# Nanobody substitutions against an AraC-type arabinose-binding domain

The target is an AraC-type arabinose-binding/dimerisation domain-containing protein from Paenibacillaceae.

Target sequence: MKLFNLESHLHEKDKYMAPLTAFEKTKVVQIQLTAGNGIPDHMANADLLIVVQKGIVVFEVAGERVELTPSQMLYMEPKEQHSLQAVDDVELLLIRVER

Starting nanobody, numbered sequentially along the chain: EVQLLESGGGLVQAGDSLRLSCAASGRTSRLAIMGWFRQAPGKEREFVAAINLLLDITYYADSVKGRFTISRDNAKNTVYLQMNSLKPEDTAIYYCAAGRDARYGDYYRPEDFDYWGQGTQVTVSS

In silico complex, binder last:
Amino acid sequence: MKLFNLESHLHEKDKYMAPLTAFEKTKVVQIQLTAGNGIPDHMANADLLIVVQKGIVVFEVAGERVELTPSQMLYMEPKEQHSLQAVDDVELLLIRVER
Amino acid sequence: EVQLLESGGGLVQAGDSLRLSCAASGRTSRLAIMGWFRQAPGKEREFVAAINLLLDITYYADSVKGRFTISRDNAKNTVYLQMNSLKPEDTAIYYCAAGRDARYGDYYRPEDFDYWGQGTQVTVSS
């Protein structure tokens, strides 16, 4: 068993992106952005799950705009182009699973 | 702790190509970014290229765009810098660097990285 404490780094950084854990074909990445910052269009060769811990982030996925909150989870298929931009300070987990 | 070992440096002529390798060992599972910096005599260490290991996104200094390519192998413990169309002004010690926080950005500073290699000399004669 391994317990992870999800600490905020946004008091000292405006962007944070680091691996939290990995096992088998799964990687869990911690991403934190201050309001207005984002990640431009890119894609992955993996299934992607996004869980928002705190804040609101907007994703654009294949031309569709979605606002993601802590009560929602986003799934993206491999090779779907996407970008994201924080509406307020956001802390999220990216779970990527290679096929 | 992470150790970085560069290889592939040497003496070449202008227009030639050279491939640098950087092997990472130790506790590499915490690495989020790897890249290359260079330092010519009497100059500050300057950013060359980096690869975000979490998103597979690459970044290049303007001075090397289109000539240099950063990549990594499937093991994800080794990164490469393919240097094409080399010029005398590319002469420098090339340092591999690695960090535990990828931060998103268009360029990186030396202070954004936690681990450094010893460097490998690249000399481009005219």
């Amino acid at each position: 068993m391994k317990l992870f404490n999800l600490e905020s780094h946004l008091h000292e950084k405006d962007k944070y992106m680091a691996p939290l854990t990995a096992f088998e074909k799964t990687k869990v990445v911690q991403i934190q952005l201050t309001a207005g910052n984002g990640i431009p269009d890119h894609m992955a060769n993996a299934d992607l799950l996004i869980v928002v811990q705190k804040g609101i982030v907007v994703f654009e996925v294949a031309g569709e705009r979605v606002e993601l909150t802590p009560s929602q989870m986003l799934y993206m298929e491999p090779k779907e182009q996407h970008s994201l931009q924080a509406v307020d300070d956001v802390e999220l987990l990216l779970i990527r699973v290679e096929r | 702790e992470v150790q970085l070992l560069e290889s592939g440096g040497g003496l070449v002529q202008a227009g030639d190509s050279l491939r640098l390798s950087c092997a990472a060992s130790g506790r590499t599972s915490r690495l989020a970014i790897m890249g290359w910096f260079r330092q010519a005599p009497g100059k500050e260490r300057e950013f060359v290229a980096a690869i975000n290991l979490l998103l597979d996104i690459t970044y290049y200094a303007d001075s090397v765009k289109g000539r240099f390519t950063i990549s990594r192998d499937n093991a994800k413990n080794t990164v490469y810098l393919q240097m094409n169309s080399l010029k005398p002004e590319d002469t420098a010690i090339y340092y591999c660097a690695a960090g535990r926080d990828a931060r998103y950005g268009d360029y990186y500073r030396p202070e954004d990285f936690d681990y450094w290699g010893q460097g490998t000399q690249v000399t481009v004669s005219s």

All structures and binding effects here are computed, not measured.

## S to M at position 29, L to N at 55, I to H at 57

The binder's S29, in CDR1, grazes target P19. In CDR2, L55 rests against target M17 and I39, and I57 against target H42.

This variant is predicted to bind far less strongly than the starting design, and it finds no reliable pose. Making two hydrophobic contact residues polar is a plausible cause, though the three substitutions can't be separated. The starting sequence remains the working design.

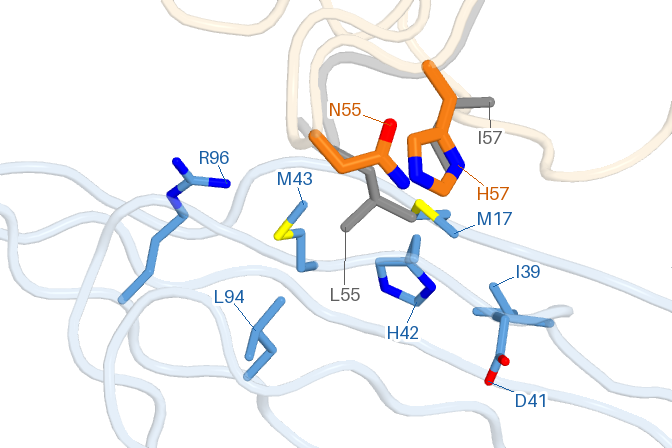
L to N at 55 and I to H at 57, overlaid on the earlier pose near target M17, I39 and H42, with old side chains gray, new ones orange and target residues blue. Here and below, any dashes link polar atoms that lie close in one sampled model; the text counts only contacts that most of the models share.

## D to H at position 101, R to Q at 103, Y to R at 104

In CDR3, D101 forms a salt bridge with target K13, lies against Y16 and hydrogen-bonds to the M17 backbone. Binder R103 skims target K15 and M17, while Y104 bonds through its backbone to target K15 and leans on P40.

The predicted outcome for target engagement is a large loss. The pose shifts, Q103 meets target Y16, and neither H101 nor R104 keeps a steady contact. Binder A102 also loses its backbone hydrogen bond with target M17. Removing an acid near target lysines may contribute, as may the loop's lost backbone bonds.

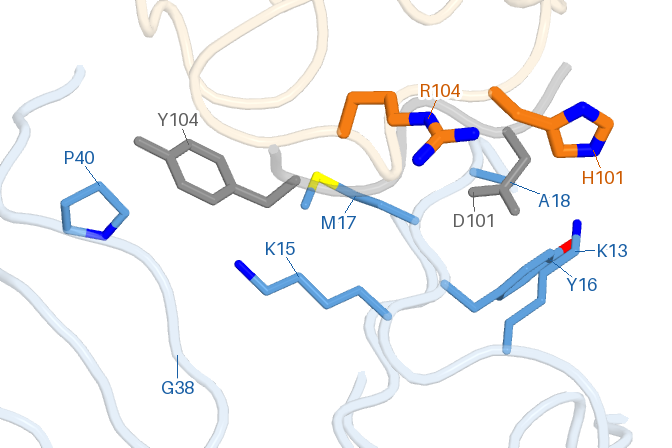
Y to R at 104 and D to H at 101, with target K13, K15, Y16 and M17.

## D to G at position 101

Here only D101 changes, removing the side chain that reaches target K13, Y16 and M17.

Compared with the working design, this produces much looser predicted binding. G101 only brushes target M17, and binder Y104 loses its hydrogen bond to target K15. Glycine offers nothing to set against Y16 and probably makes the loop floppier. That doesn't establish that the position needs an acid.

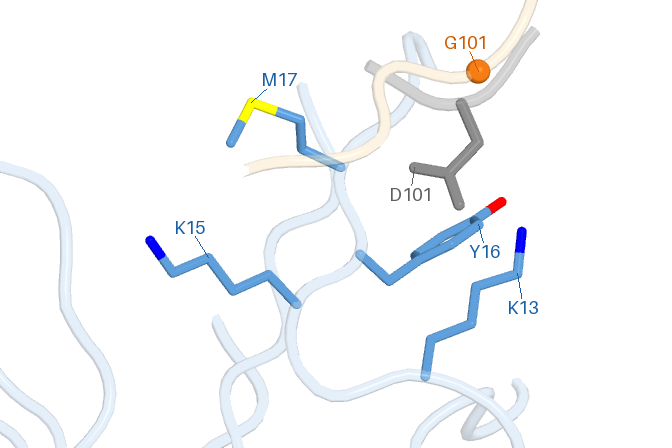
D to G at 101, beside target K13, K15, Y16 and M17.

## G to D at position 105

The binder's G105, also in CDR3, has no consistent contact with the target.

In this binder, the substitution reduces predicted binding. D105 comes near target K15 without forming a salt bridge. Meanwhile binder D101 loses target Y16 and its bond to M17, and A102 stops packing against M17. With these neighbors, the loop apparently can't accommodate the aspartate and keep its existing contacts.

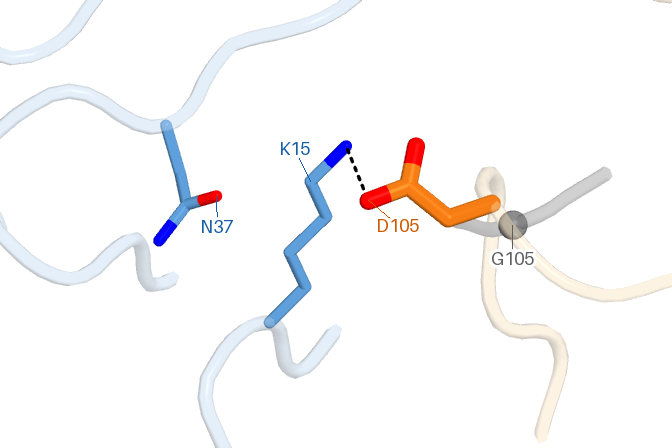
G to D at 105, near target K15 and N37.

## L to N at position 54, I to R at 57, Y to V at 104

The binder's L54 nestles among target M17, A18, P19 and V29, and its backbone hydrogen-bonds to R96. Binder I57 touches target H42, and Y104 contacts target K15 and P40.

When this variant is modeled, the complex is strongly destabilized, with no convincing pose. Putting polar asparagine on L54's hydrophobic patch is a reasonable suspect, but either other substitution could contribute.

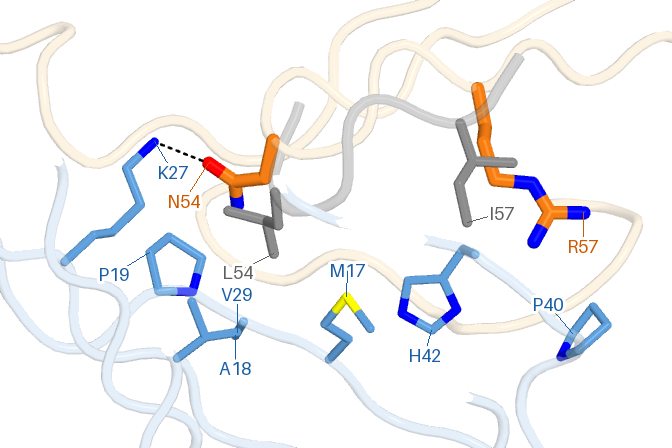
L to N at 54 and I to R at 57, with target M17, A18, P19, V29 and H42.

## Y to G at position 104

The binder's Y104 holds target K15 through its backbone and lays its side chain against target P40.

Going by the prediction, glycine here seems to help binding, and the variant becomes the working design. The P40 contact disappears while the backbone bond to K15 survives. The ring is evidently dispensable, and glycine's conformational freedom may let the loop settle against the target with less strain.

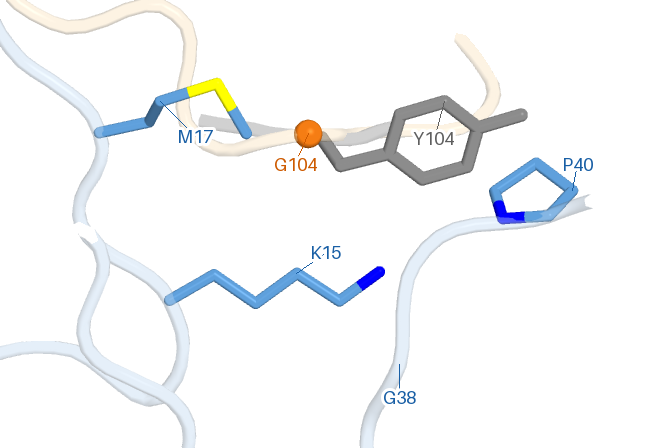
Y to G at 104, with target K15, M17, G38 and P40.

## R to S at position 30, L to I at 55, R to Y at 103

Binder R30 lightly touches target P19, and R103 skims target K15 and M17. In the working design, L55 contacts target M17, I39 and H42.

The variant is predicted to bind less strongly than the working design. S30 still grazes P19 and Y103 lies against K15, but I55 keeps M17 and H42 without reaching I39. Isoleucine branches closer to the backbone than leucine, so shape may matter at 55, although that substitution isn't isolated.

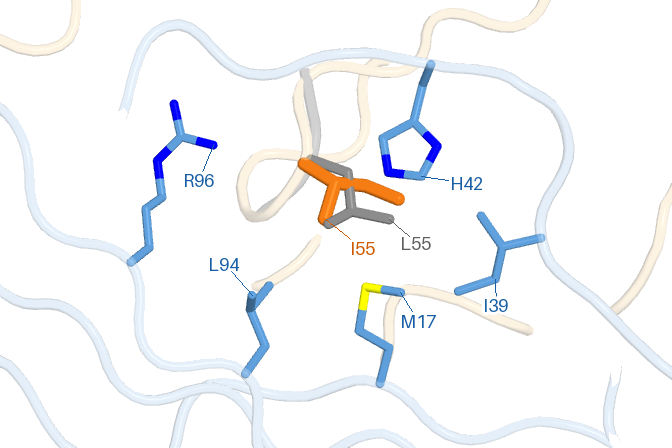
L to I at 55, among target M17, I39, H42, L94 and R96.

## L to Q at position 55

This time L55, which spans target M17, I39 and H42, changes alone.

The computed outcome is a large loss of engagement. Q55 retains only M17, and neighboring L54 loses its backbone bond to target R96. A polar amide is probably a poor match for this largely hydrophobic surface, which also fits the earlier asparagine variant.

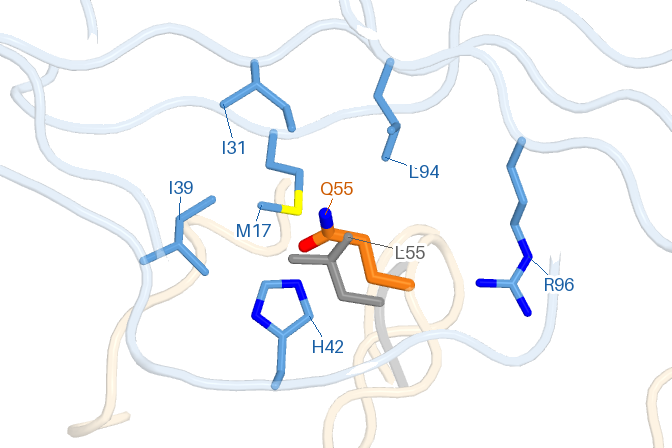
L to Q at 55, with target M17, I31, I39, H42 and R96.

## D to A at position 101, A to I at 102, G to D at 105

Binder D101 engages target K13, Y16 and M17. A102 packs against target M17 and shares a backbone hydrogen bond with it, and G105 now just brushes target K15.

Together, these substitutions produce tighter predicted binding, and all three enter the working design. A101 keeps the Y16 contact, I102 keeps the backbone bond, and D105 forms a salt bridge with K15. Binder R103 gains a salt bridge with target E12 and settles against K13 and Y16.

Aspartate at 105 was unfavorable on its own in the starting design, so its value appears to depend on its neighbors, possibly including G104. The new charge pairs may more than repay what D101 gives up, but no single substitution can take the credit.

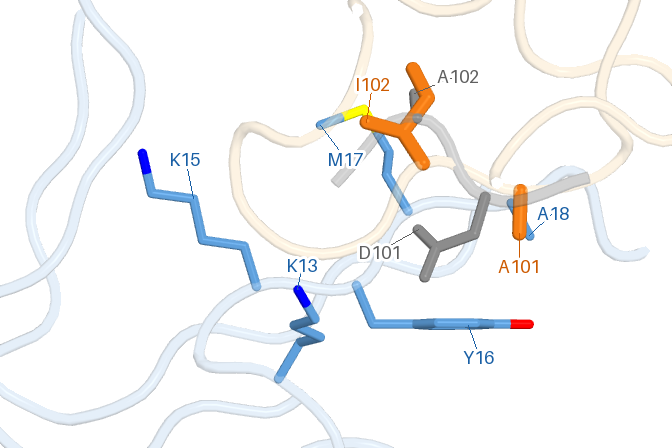
D to A at 101 and A to I at 102, along target K13, K15, Y16, M17 and A18.

## G to A at position 99, D to M at 112, F to Y at 113

None of these CDR3 residues makes steady contact with the target.

In this binder, the trio boosts predicted binding and is carried into the working design. The new residues make no steady contact either, so direct interactions don't explain the gain. Binder R109 is no longer close to the like-charged target K13, which hints at an indirect effect on the loop's shape.

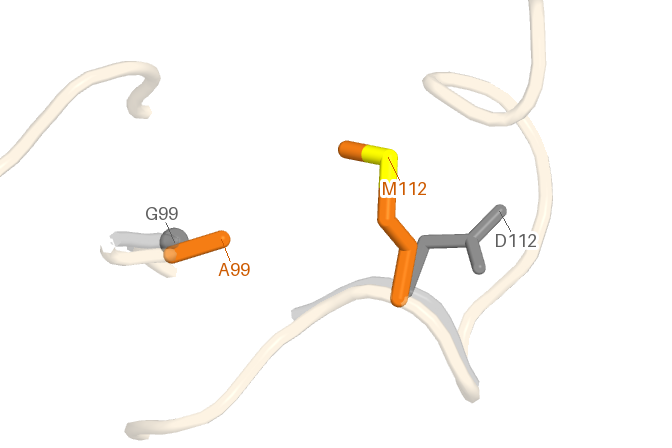
G to A at 99 and D to M at 112, with no target residue close enough to draw.

## A to D at position 101, I to F at 102, D to G at 105

Binder A101 rests on target Y16, I102 pairs with the target M17 backbone, and D105 bridges to target K15. Positions 101 and 105 return here to their starting residues.

In the model, the complex is greatly destabilized. F102 keeps the backbone bond and packs against M17, but D101 touches Y16 without recovering its old salt bridge. Binder R103, G105 and D106 are left without the bridges to target E12, K15 and K13, respectively, and L55 loses target H42. The dismantled charge network is the likely cost.

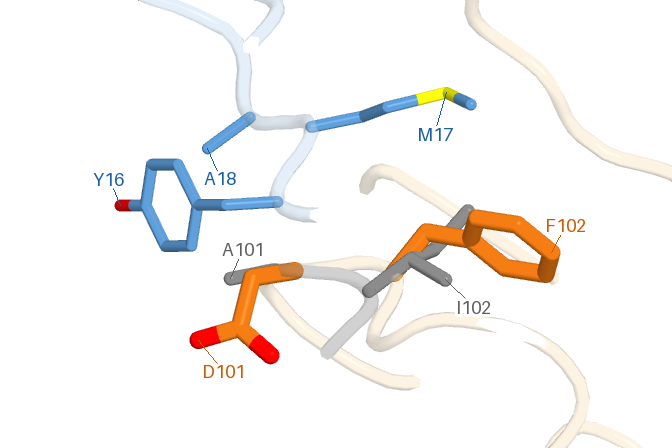
I to F at 102 and A to D at 101, beside target Y16, M17 and A18.

## R to H at position 30

The binder's R30 makes only glancing contact with target P19.

This substitution seems not to matter for predicted binding, and the working design keeps arginine. H30 grazes P19 in the same way, suggesting that the position is peripheral.

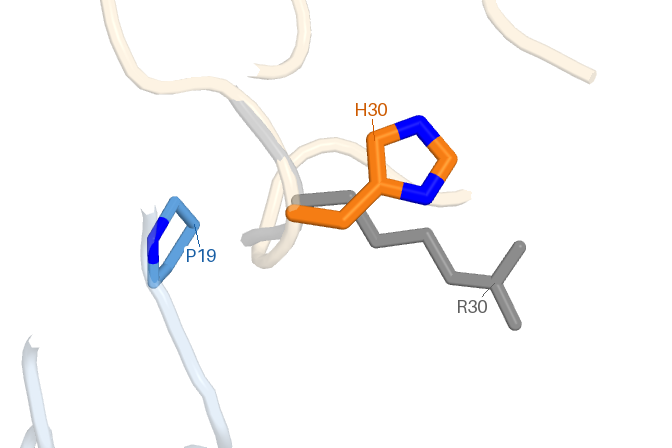
R to H at 30, next to target P19.

## S to T at position 29, L to N at 31, G to A at 104

Binder S29 brushes target P19 and K27, and L31 brushes P19. G104 shares a backbone hydrogen bond with target K15.

The variant is expected to bind far less strongly than the working design. T29 and N31 still graze P19, but A104 loses the bond to K15. Binder D106 loses its bridge to target K13, and L55 loses target H42. Even a methyl group at 104 may disturb the current loop, though the CDR1 substitutions could share the blame.

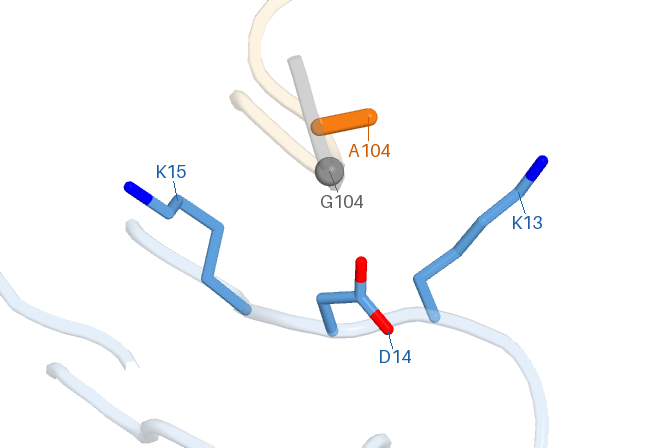
G to A at 104, near target K13, D14 and K15.

## D to E at position 56, G to A at 104, D to E at 105

Binder D56 and D105 form salt bridges with target R96 and K15, respectively, and G104 pairs with the K15 backbone.

The predicted result is a large loss of engagement. Both glutamates keep their bridges, but A104 again lacks the backbone bond. Binder R103 loses its bridge to target E12, and L55 loses target H42. Alanine is the common factor in this variant and the previous one, which strengthens the case against it without isolating it.

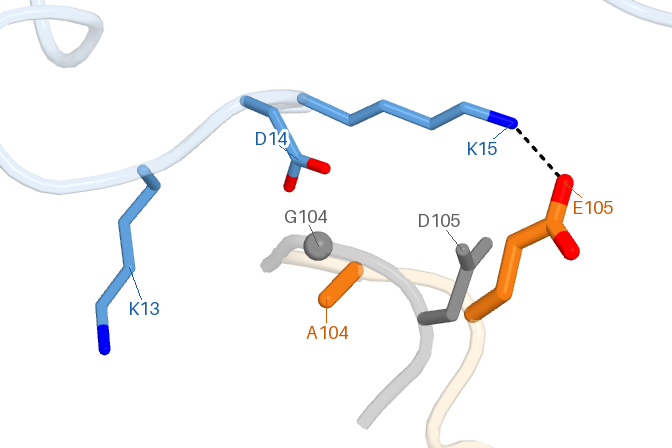
G to A at 104 and D to E at 105, near target K13, D14 and K15.

## L to K at position 54

Binder L54 covers target M17, A18, P19 and V29, with its backbone bonded to R96.

Against the working design, lysine produces far looser predicted binding, and no dependable pose emerges. It would put a positive charge on a hydrophobic patch close to target K27, probably a poor fit on both counts. The earlier asparagine variant is consistent with a need for a nonpolar residue.

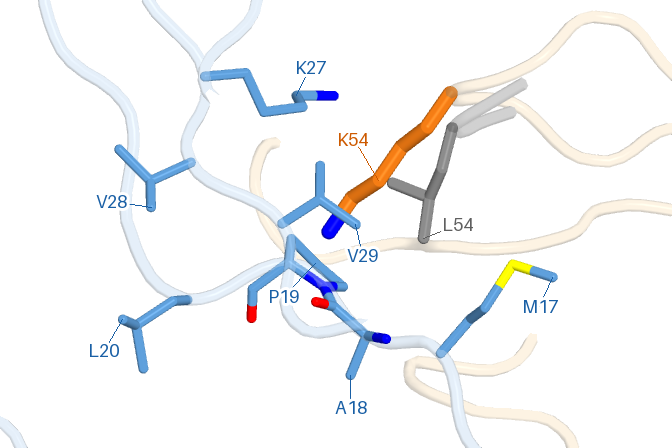
L to K at 54, overlaid on the earlier pose among target M17, A18, P19, K27 and V29.

## L to Q at position 55, D to P at 56, R to N at 103

Binder L55 lies against target M17, I39 and H42, and D56 bridges to target R96. R103 bridges to target E12 while resting on K13 and Y16.

These substitutions sharply reduce predicted binding and leave no credible pose. Glutamine at 55 was already damaging alone. Removing charged partners from both loops probably adds to that, and proline may distort CDR2.

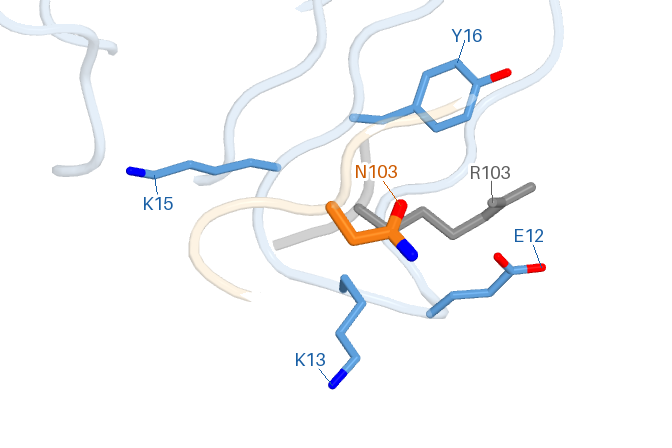
R to N at 103, overlaid on the earlier pose beside target E12, K13, K15 and Y16.

## L to K at position 31, I to T at 102, G to L at 104

Binder L31 grazes target P19, while I102 and G104 make backbone hydrogen bonds with target M17 and K15, respectively.

When modeled, this complex is strongly destabilized. K31 still grazes P19 and T102 keeps its bond, but L104 trades the K15 bond for packing against target M17 and I39. Binder R103 switches from target E12 to D14, and D106 loses its bridge to target K13. Bulk at 104 plausibly displaces the loop, and the added hydrophobic contact doesn't appear to compensate.

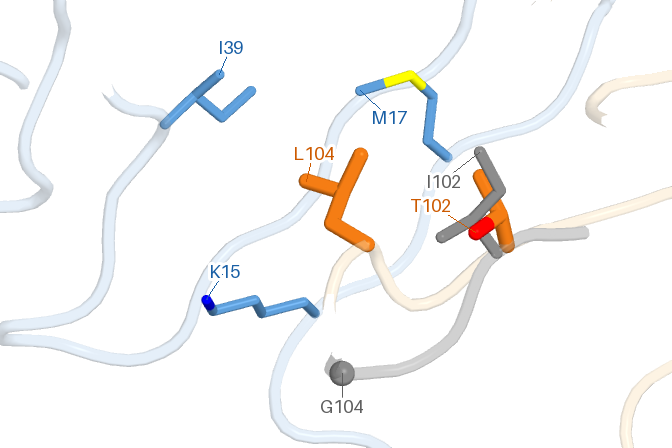
G to L at 104 and I to T at 102, with the old binder overlaid on the new pose near target K15, M17 and I39.

## What this target wants from a binder

The best design overall carries A99, A101, I102, G104, D105, M112 and Y113. It is predicted to bind far better than the start, with a confidently modeled interface.

Final sequence: EVQLLESGGGLVQAGDSLRLSCAASGRTSRLAIMGWFRQAPGKEREFVAAINLLLDITYYADSVKGRFTISRDNAKNTVYLQMNSLKPEDTAIYYCAAARAIRGDDYYRPEMYDYWGQGTQVTVSS

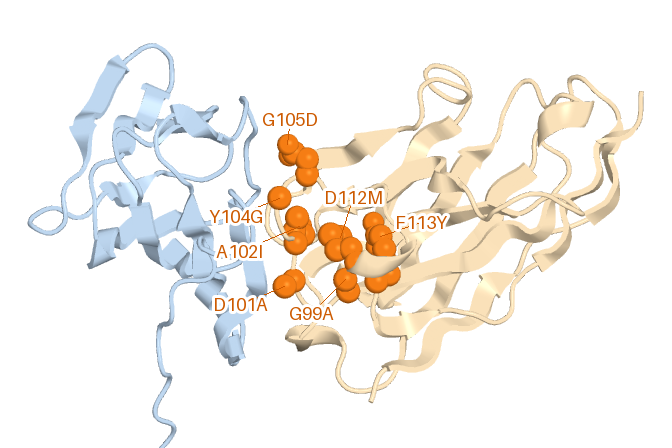
The final complex, with the target pale blue, the binder pale orange and side chains that differ from the start as orange spheres.

In CDR2, the predictions favor leucine at 54 for target M17, A18, P19 and V29, and leucine at 55 for target M17, I39 and H42. Beside them, binder D56 pairs with target R96 and I57 rests on H42, though neither was changed alone.

In CDR3, they favor a loop whose backbone bonds to target M17 and K15 through positions 102 and 104, with glycine at 104 and a small side chain at 101 against target Y16. Complementary charges complete the fit: binder R103 with target E12, D105 with K15, and D106 with K13. A101, I102 and D105 are supported as a set, as are A99, M112 and Y113 away from the interface.

The predictions argue against polar or charged residues at 54 and 55, glycine at 101, and a side chain at 104 in the final loop. They also warn against judging a charge in isolation, since aspartate at 105 finds its target lysine only once the surrounding loop has changed.